# Side-chain replacements in a minibinder against a Fis family regulator

The target is a Fis family transcriptional regulator from Burkholderia sp. 8Y, and the sequence used here may represent one domain of it. The site is largely helical and combines aliphatic side chains with a tyrosine, polar and charged groups, and a short stretch of loop.

Target sequence: MLLPLPIETASKMSLAIHIALAACRREGSGTAYQFNELLRVLYMTLFLQENGFGALPLELYARAEKNLNGCLSRGKQGDHWFIDAETAAVLEQVLRLHDEQLRRITNRDLTAARERLEGFIKSARVSPLPDEVRLAVLEVQANSRPS

The binder is a 67-residue minibinder that meets this site with two helices.

Starting sequence: DAARIRQLQDLIVSLKEDYADAMVELRGLLAAAGGDDPEILAEIEMHRQGFISNVQVTKDAIEELRQ

Here is the predicted structure of the unmutated complex.
Amino acid sequence: MLLPLPIETASKMSLAIHIALAACRREGSGTAYQFNELLRVLYMTLFLQENGFGALPLELYARAEKNLNGCLSRGKQGDHWFIDAETAAVLEQVLRLHDEQLRRITNRDLTAARERLEGFIKSARVSPLPDEVRLAVLEVQANSRPS
Amino acid sequence: DAARIRQLQDLIVSLKEDYADAMVELRGLLAAAGGDDPEILAEIEMHRQGFISNVQVTKDAIEELRQ
């Protein structure tokens, strides 16, 4: 499968994930489904970048993951499935790259990234990101909080 | 705004089609697991709730563009 994605398919995928984020930006509209979709796209964007499509810093991916997991924890505890403005801003940077990826990749690229995602989901790993990057983001965010 | 409304209307059609396809797959997995697997049943409900929400948010976006 060496053909690029059809333009209509890429556009629908892009629009669908932006709607999922919008649902989580409206009090009472978000569900666990949108959070799962946003996490899947986060990791898909990372895997596609590792295959040569984009150059966002790994720290940005780790920050998005951490912030999304925080929002997800609140939803699981019975709070709203809601994404705050700071987390949304980080996610929007990832989604802009993902939109660009969808316009450039082939079905082969997409399938390879999906297979990596499925392998990760079935593994015992809690994140596809290196532990040192994740820990560094946790320390930086803790130190950046107002005292 | 007419072109953007058309894109959002097309998205609703796509969301319905994707949901129908997901339900065929998930109900098939449920049947293969004996019809009462609680994890598969929870996943079906999660997809249903997510679909309803995505459609409503999209409809709200269309209405907002129409004023």
């Amino acid at each position: 499968m060496l053909l690029p994605l059809p333009i209509e398919t890429a556009s629908k995928m892009s629009l669908a994930i932006h709607i999922a984020l919008a649902a989580c930006r409206r009090e009472g509209s978000g569900t666990a489904y949108q959070f799962n979709e946003l996490l899947r796209v986060l990791y898909m964007t990372l895997f596609l970048q590792e295959n040569g499509f984009g150059a966002l810093p790994l720290e940005l991916y780790a920050r998005a993951e951490k912030n999304l997991n925080g929002c997800l924890s609140r939803g699981k505890q019975g709070d709203h499935w809601f994404i705050d403005a700071e987390t949304a801003a980080v996610l929007e940077q990832v989604l802009r790259l993902h939109d660009e990826q969808l316009r450039r990749i082939t079905n082969r690229d997409l399938t390879a990234a999906r297979e990596r995602l499925e392998g990760f989901i079935k593994s015992a790993r809690v994140s596809p990101l290196p532990d040192e990057v994740r820990l560094a983001v946790l320390e930086v965010q803790a130190n950046s909080r107002p005292s | 705004d007419a072109a953007r409304i058309r894109q959002l209307q097309d998205l609703i059609v796509s969301l319905k089609e994707d949901y129908a396809d997901a339900m065929v797959e998930l109900r098939g997995l449920l049947a293969a697991a004996g019809g009462d697997d609680p994890e598969i049943l929870a996943e079906i409900e999660m997809h249903r709730q997510g679909f309803i929400s995505n459609v409503q948010v999209t409809k709200d976006a269309i209405e907002e563009l129409r004023q």

All structures and binding effects described here are computed predictions, with no experimental measurement behind them. Each design is made from and compared with the reference, meaning the best design up to that point.

In the starting model, binder helix 1 places Leu8 against target Leu15, Leu11 against target Leu15, Ala16 and Ile19, and Ser14 against target Lys12. On binder helix 2, Met46 and His47 meet target Tyr33, while Gly50, Ser53 and Asn54 form hydrogen bonds to the target. Farther along, binder Val57 and Asp60 reach target Arg26.

## The surfaces around target Leu15, Tyr33 and Gln34

The first design, L8Q/N54A, gives a large predicted loss. In the reference, binder Leu8 rests on target Leu15, and binder Asn54 lies against target Ile19 while hydrogen bonding to target Gln34. The variant cannot be placed reliably on the target, so its contacts are unknown. Glutamine brings a polar group to a nonpolar contact, and alanine lacks the amide needed for the hydrogen bond, so either replacement could be responsible.

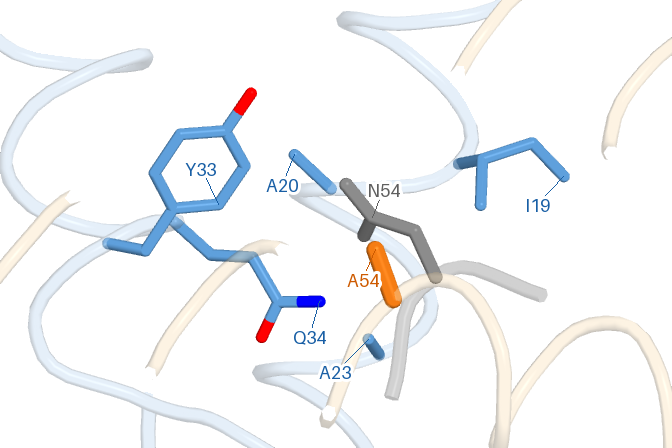
Binder replacement N54A is shown near target Ile19, Tyr33 and Gln34, with the old side chain in gray, the new one in orange and target residues in blue. Here and below, any dashes link polar atoms that lie close in one sampled model; only those that persist from model to model count as bonds in the text.

M46Q/T58S is predicted to diminish binding. Binder Gln46 meets target Ala32 and Tyr33 as methionine does, and binder position 58 stays at the fringe of target Ile19. Target Gln34 loses its hydrogen bond to the backbone of binder Gly50 and gains one to binder Ser53. This rearrangement, or a more polar side chain against the tyrosine ring, may underlie the loss.

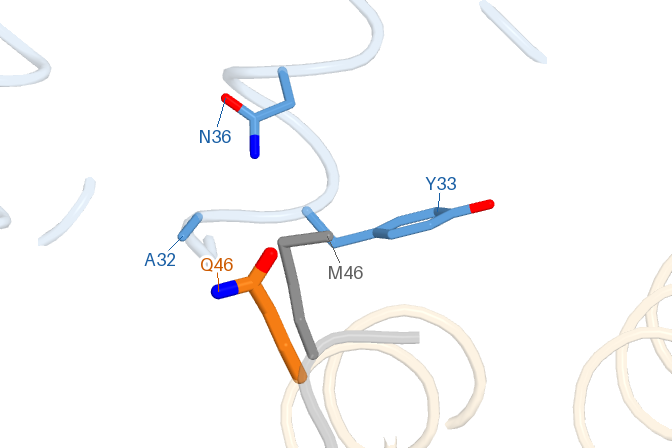
Binder replacement M46Q is shown with target Ala32, Tyr33 and Asn36.

The single replacement Q7L, on helix 1, is predicted to be deleterious. Binder position 7 only grazes target Leu15 with either side chain, so the added hydrophobicity yields no substantial packing. Nearby, binder Leu11 loses contact with target Ile19, which suggests a less favorable seating of the helix.

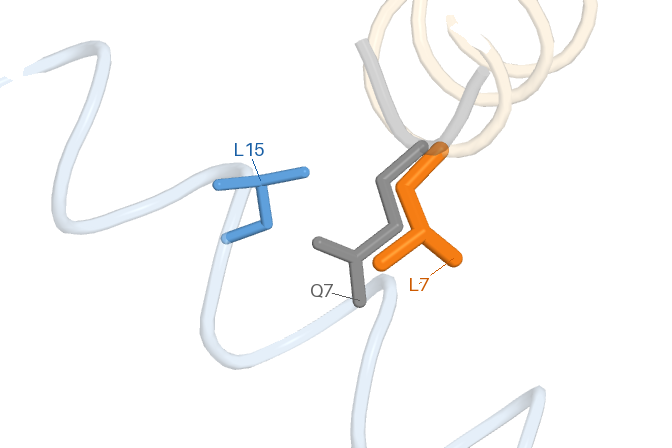
Binder replacement Q7L is shown beside target Leu15.

At the same position, Q7E brings a predicted gain. Binder Glu7 keeps the marginal contact with target Leu15 and now also brushes target Ser11. A carboxylate can accept a hydrogen bond from a serine hydroxyl and may suit this edge of the site, although such light contacts explain little by themselves. Q7E is carried forward in the new reference.

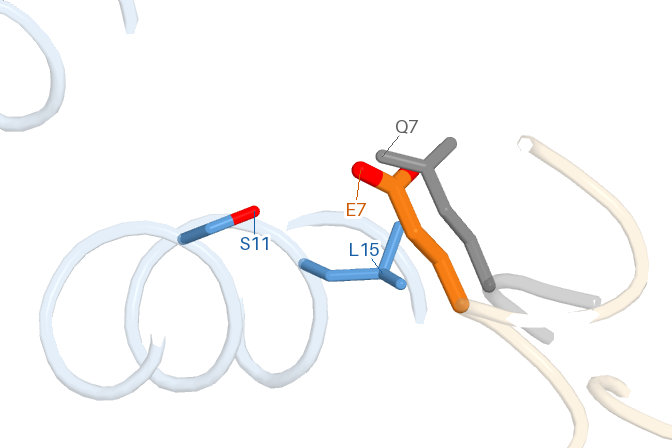
Binder replacement Q7E is shown with target Ser11 and Leu15.

Combining E7R/N54D is predicted to be severely damaging. No dependable binding pose emerges. Arginine reverses the binder's charge near target Ser11 and Leu15. Aspartate preserves the shape of binder Asn54, but it lacks the amide's hydrogen-bond donor and would put a charge against target Ile19. Both are plausible costs, and this design does not separate them.

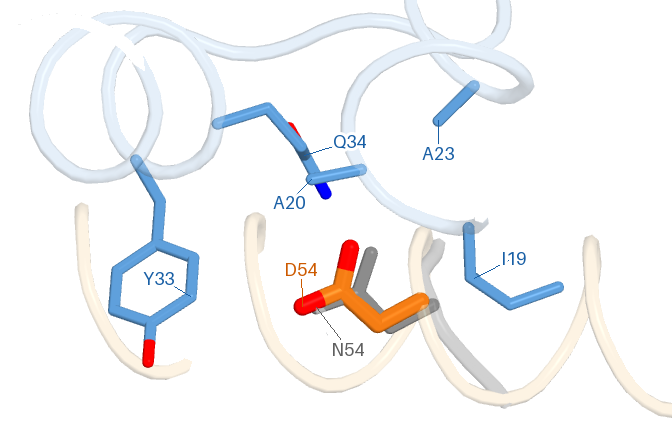
Binder replacement N54D, superposed on the reference pose, is shown near target Ile19, Tyr33 and Gln34.

## The target helix bearing Lys12, Leu15 and Ile19

L11F/M23I, both on helix 1, is predicted to boost binding. Binder Phe11 covers target Leu15, Ala16 and Ile19, as leucine does, while binder position 23 has no persistent contact with the target before or after. In addition, binder Glu7 now settles against target Leu15, and binder Asp18 forms a salt bridge with target Lys12. The broader aromatic ring may fit this aliphatic patch better, but a contribution from M23I cannot be excluded. Both replacements join the reference.

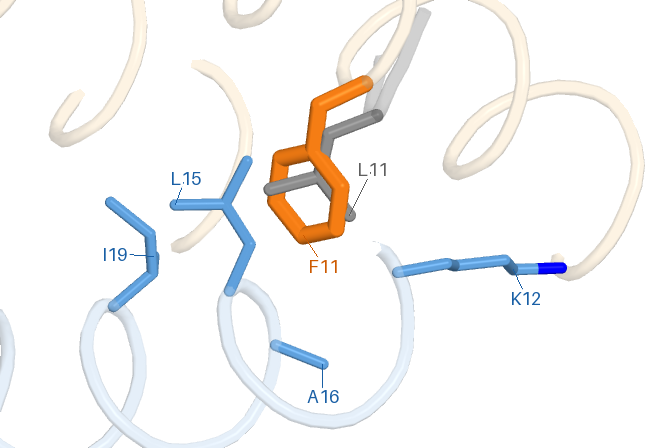
Binder replacement L11F is shown with target Lys12, Leu15, Ala16 and Ile19.

On helix 2, N54K/V57Q leads to a large predicted loss. In the reference, binder Asn54 links target Ile19 and Gln34, and binder Val57 sits against target Ile19 and Ala23. The position of the variant on the target is uncertain. Two compact side chains give way to longer ones, one charged and one polar, which probably fit poorly against this nonpolar surface.

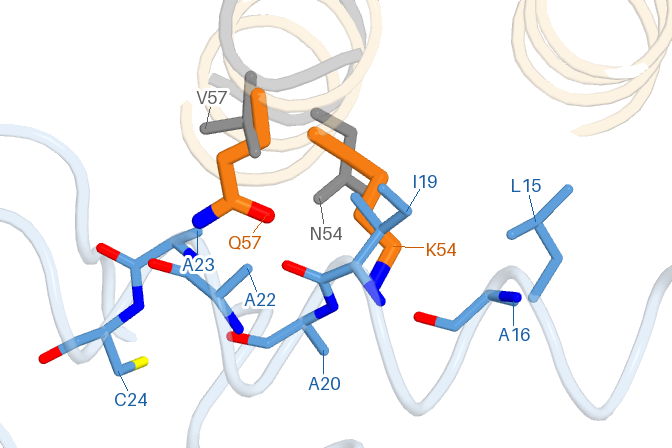
Binder replacements N54K/V57Q, superposed on the reference pose, are shown with target residues including Ile19, Ala22 and Ala23.

The pair E7F/L8I is predicted to be deleterious. Binder Glu7, which in the current reference hydrogen bonds to target Ser11 and contacts target Leu15, becomes a phenylalanine that touches both but cannot form that bond. Binder position 8 remains peripheral to target Leu15, and binder Phe11 loses contact with target Ile19. The resemblance to Q7L suggests that hydrophobic residues suit binder position 7 poorly, though L8I may share the blame.

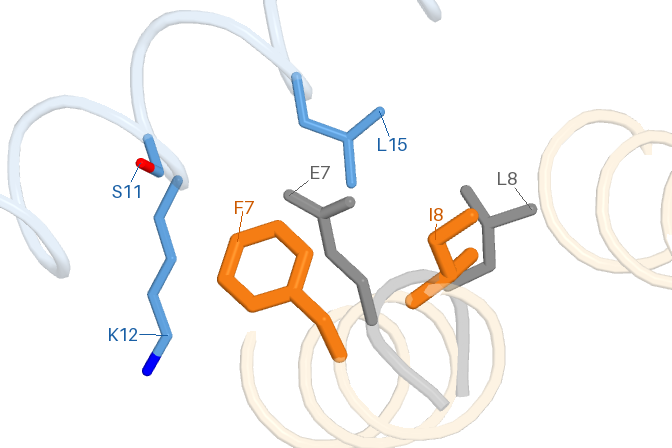
Binder replacements E7F/L8I are shown with target Ser11, Lys12 and Leu15.

With F11M/D18N, binding is predicted to diminish. Binder Met11 still reaches target Leu15, Ala16 and Ile19, but with a flexible chain in place of a flat ring. Neutral Asn18 on the binder gives up the salt bridge to target Lys12, and binder Ser14 switches from packing against that lysine to hydrogen bonding with it. The loss could reflect the missing ring, the missing charge or both.

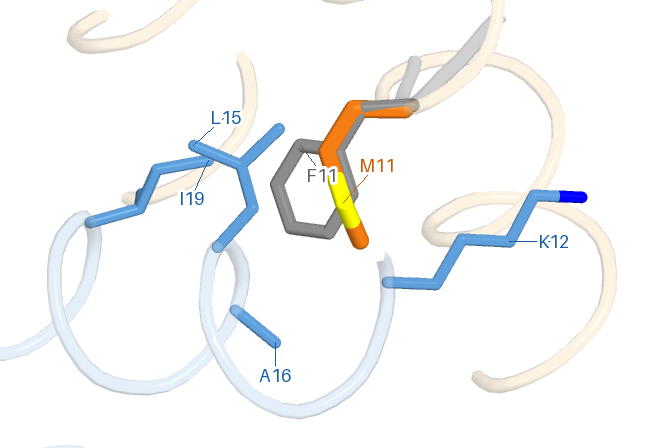
Binder replacement F11M is shown with target Lys12, Leu15, Ala16 and Ile19.

Farther along helix 1, R27Y produces a predicted loss. Neither arginine nor tyrosine at binder position 27 engages the target consistently, so the contacts do not explain the result.

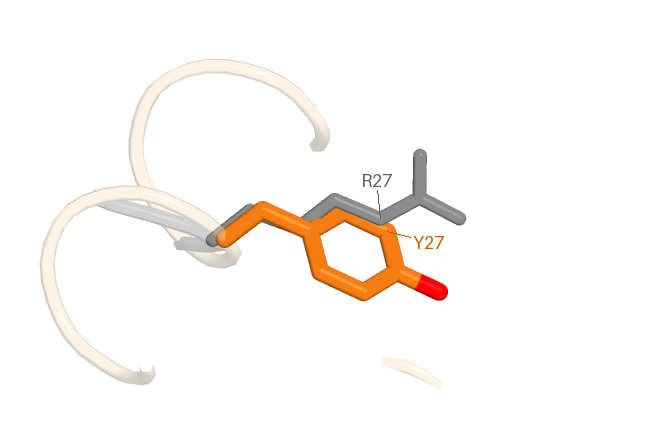
Binder replacement R27Y is shown with no target residue close enough to be drawn.

F11W is predicted to diminish binding sharply. Binder Trp11 retains target Leu15 and Ala16, but it contacts target Lys12 and no longer reaches target Ile19. Binder Ser14 also loses its contact with that lysine. The larger indole apparently cannot sit where the phenyl ring does, which points to a size limit at this position.

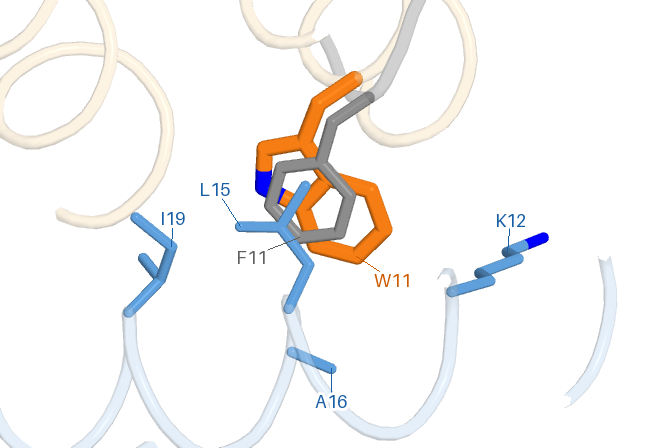
Binder replacement F11W is shown alongside target Lys12, Leu15, Ala16 and Ile19.

On its own, F11M is predicted to be damaging. Methionine touches the same target residues as phenylalanine, namely Leu15, Ala16 and Ile19, while binder Val57 loses contact with target Ile19. Together with the tryptophan result, this suggests that the patch rewards the shape of phenylalanine as well as its hydrophobicity. Because F11M suffices for a predicted loss, the earlier F11M/D18N design does not establish the value of the salt bridge from binder Asp18.

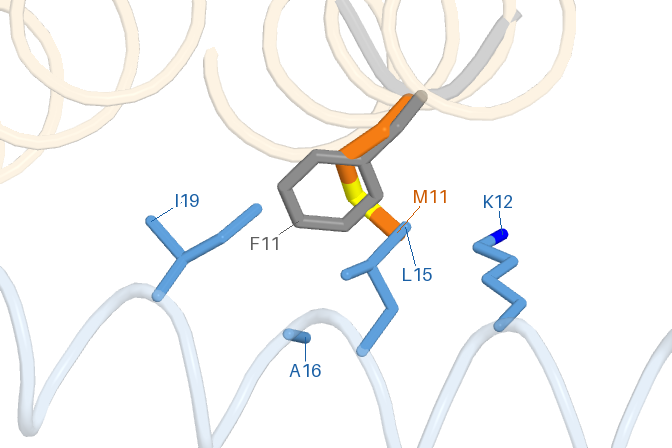
Binder replacement F11M is shown next to target Lys12, Leu15, Ala16 and Ile19.

## Binder helix 2 along target Arg26, Tyr33 and Gln34

Near the end of helix 2, E64W is predicted to be neutral. Binder Glu64 forms a salt bridge with target Arg26 in the reference, whereas tryptophan finds no lasting partner on the target. Ion pairs at the rim of an interface often contribute little because water competes for both charges, and that may apply here. The reference keeps its glutamate.

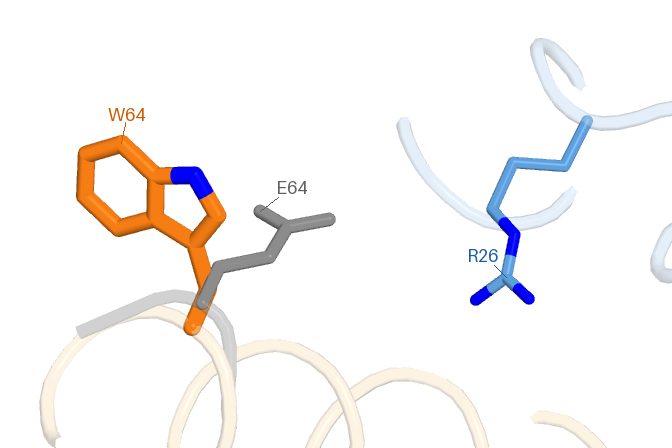
Binder replacement E64W is shown with target Arg26.

For S14G/G50K, the result is a large predicted loss. Glycine at binder position 14 gives up the contact with target Lys12. Binder Lys50 lies against target Tyr33 and forms a salt bridge with target Glu37, but the backbone hydrogen bond from this position to target Gln34 disappears, as does a contact between binder Gln49 and target Thr31. Binder Gly50 may allow a close approach that a new salt bridge cannot make up for, although the effect of S14G is not separated.

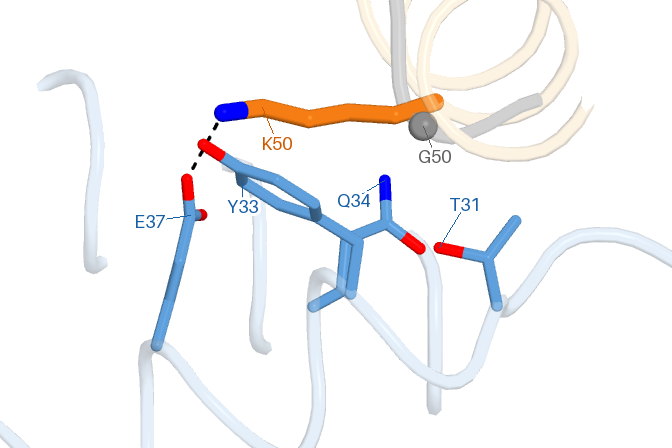
Binder replacement G50K is shown with target Thr31, Tyr33, Gln34 and Glu37.

D18E/G50H is predicted to be strongly deleterious. The modelled complex is too uncertain for contacts to be assigned. Glutamate lengthens binder residue 18 while keeping the charge that pairs with target Lys12, and histidine adds a ring where the binder backbone approaches target Gln34. Crowding at binder position 50 is chemically the likelier cause, but this remains an inference.

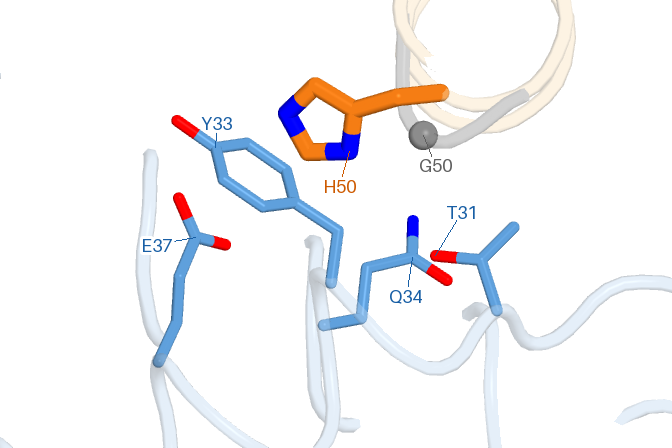
Binder replacement G50H is shown near target Thr31, Tyr33, Gln34 and Glu37.

The aromatic pair H47F/G50Y is predicted to diminish binding greatly. In the reference, binder His47 leans on target Tyr33, one helical turn from the backbone hydrogen bond between binder Gly50 and target Gln34. The variant has no well-defined placement. Lysine, histidine and tyrosine at binder position 50 all accompany large predicted losses, consistent with a lack of room, though each comes with a second replacement.

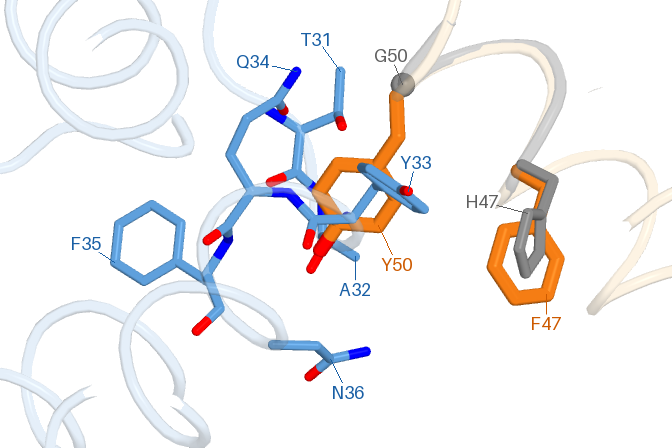
Binder replacements H47F/G50Y, superposed on the reference pose, are shown with target residues including Thr31, Tyr33 and Gln34.

D1S/A61L is predicted to be advantageous. Binder residue 1, at the amino terminus, has no regular contact with the target in either form. On helix 2, binder Leu61 just reaches target Ile19 and Arg26, which alanine does not. Meanwhile, binder Gln49 loses contact with target Thr31, and binder Val57 with target Ile19. Leucine may extend the nonpolar edge of the interface, but these mixed changes do not clearly explain the gain or assign it to one replacement. Both are carried forward.

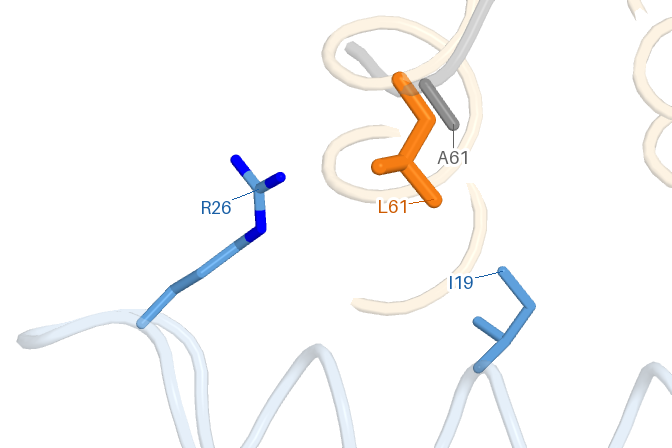
Binder replacement A61L is shown with target Ile19 and Arg26.

Against this reference, N54R/E64Q gives a large predicted loss. Binder Arg54 keeps the contact with target Ile19, adds one with target Tyr33 and pairs with target Glu37, but lacks the hydrogen bond to target Gln34. Binder Gln64 drops the salt bridge to target Arg26, which binder Asp60 takes over. Binder Glu7 also regains its hydrogen bond to target Ser11, and binder Val57 its contact with target Ile19. Since removing the charge at binder position 64 is predicted to be tolerated in E64W, N54R is the more probable cause. The added contacts apparently do not compensate for losing a compact amide.

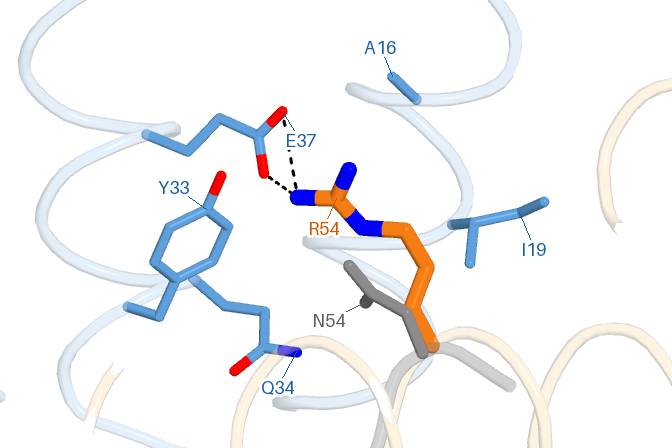
Binder replacement N54R is shown with target Ile19, Tyr33, Gln34 and Glu37.

## The interface as a whole

The best design overall carries D1S/Q7E/L11F/M23I/A61L. It shows a large predicted gain over the starting design, and its interface is modelled with confidence.

Final sequence: SAARIRELQDFIVSLKEDYADAIVELRGLLAAAGGDDPEILAEIEMHRQGFISNVQVTKDLIEELRQ

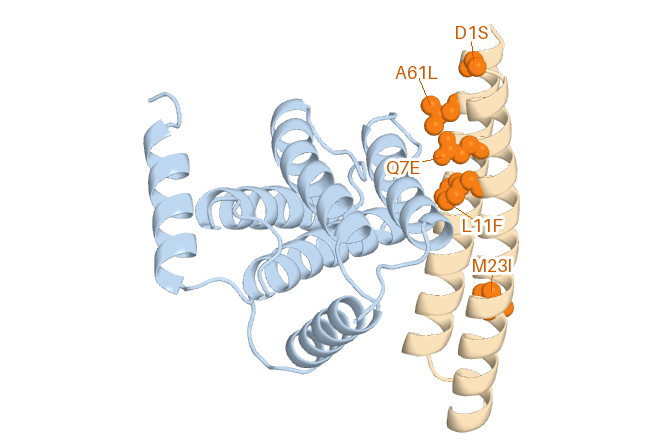
The whole final complex is shown with the target in pale blue, the binder in pale orange and the side chains that differ from the start as orange spheres.

On binder helix 1, the predictions favor phenylalanine at position 11 to cover target Leu15, Ala16 and Ile19, with methionine less suitable and tryptophan much less so. Binder Leu8 adds nonpolar contact with target Leu15. Polar residues border this patch: glutamate is preferred to glutamine or leucine at binder position 7, and binder Ser14 and Asp18 engage target Lys12, although their individual contributions are not isolated.

On binder helix 2, the predictions favor keeping Gly50 and Asn54, which hydrogen bond to target Gln34. Every design that replaces either shows a large predicted loss, always alongside a second replacement. Binder Met46 and His47 cover target Tyr33, binder Ser53 hydrogen bonds to the backbone of target Ser29, and binder Val57 offers a compact nonpolar surface to target Ala22, Ala23 and Arg26. The end of this helix appears more permissive, since it accommodates Leu61 and the salt bridge from binder Glu64 seems dispensable.

Overall, the predictions favor a closely fitted hydrophobic center, acidic residues at the helix 1 border, and compact hydrogen-bonding groups facing target Gln34. On the binder, they argue against hydrophobic residues at position 7, an oversized ring at position 11, bulk at position 50 and charge at position 54, even where a longer side chain gains a salt bridge to target Glu37.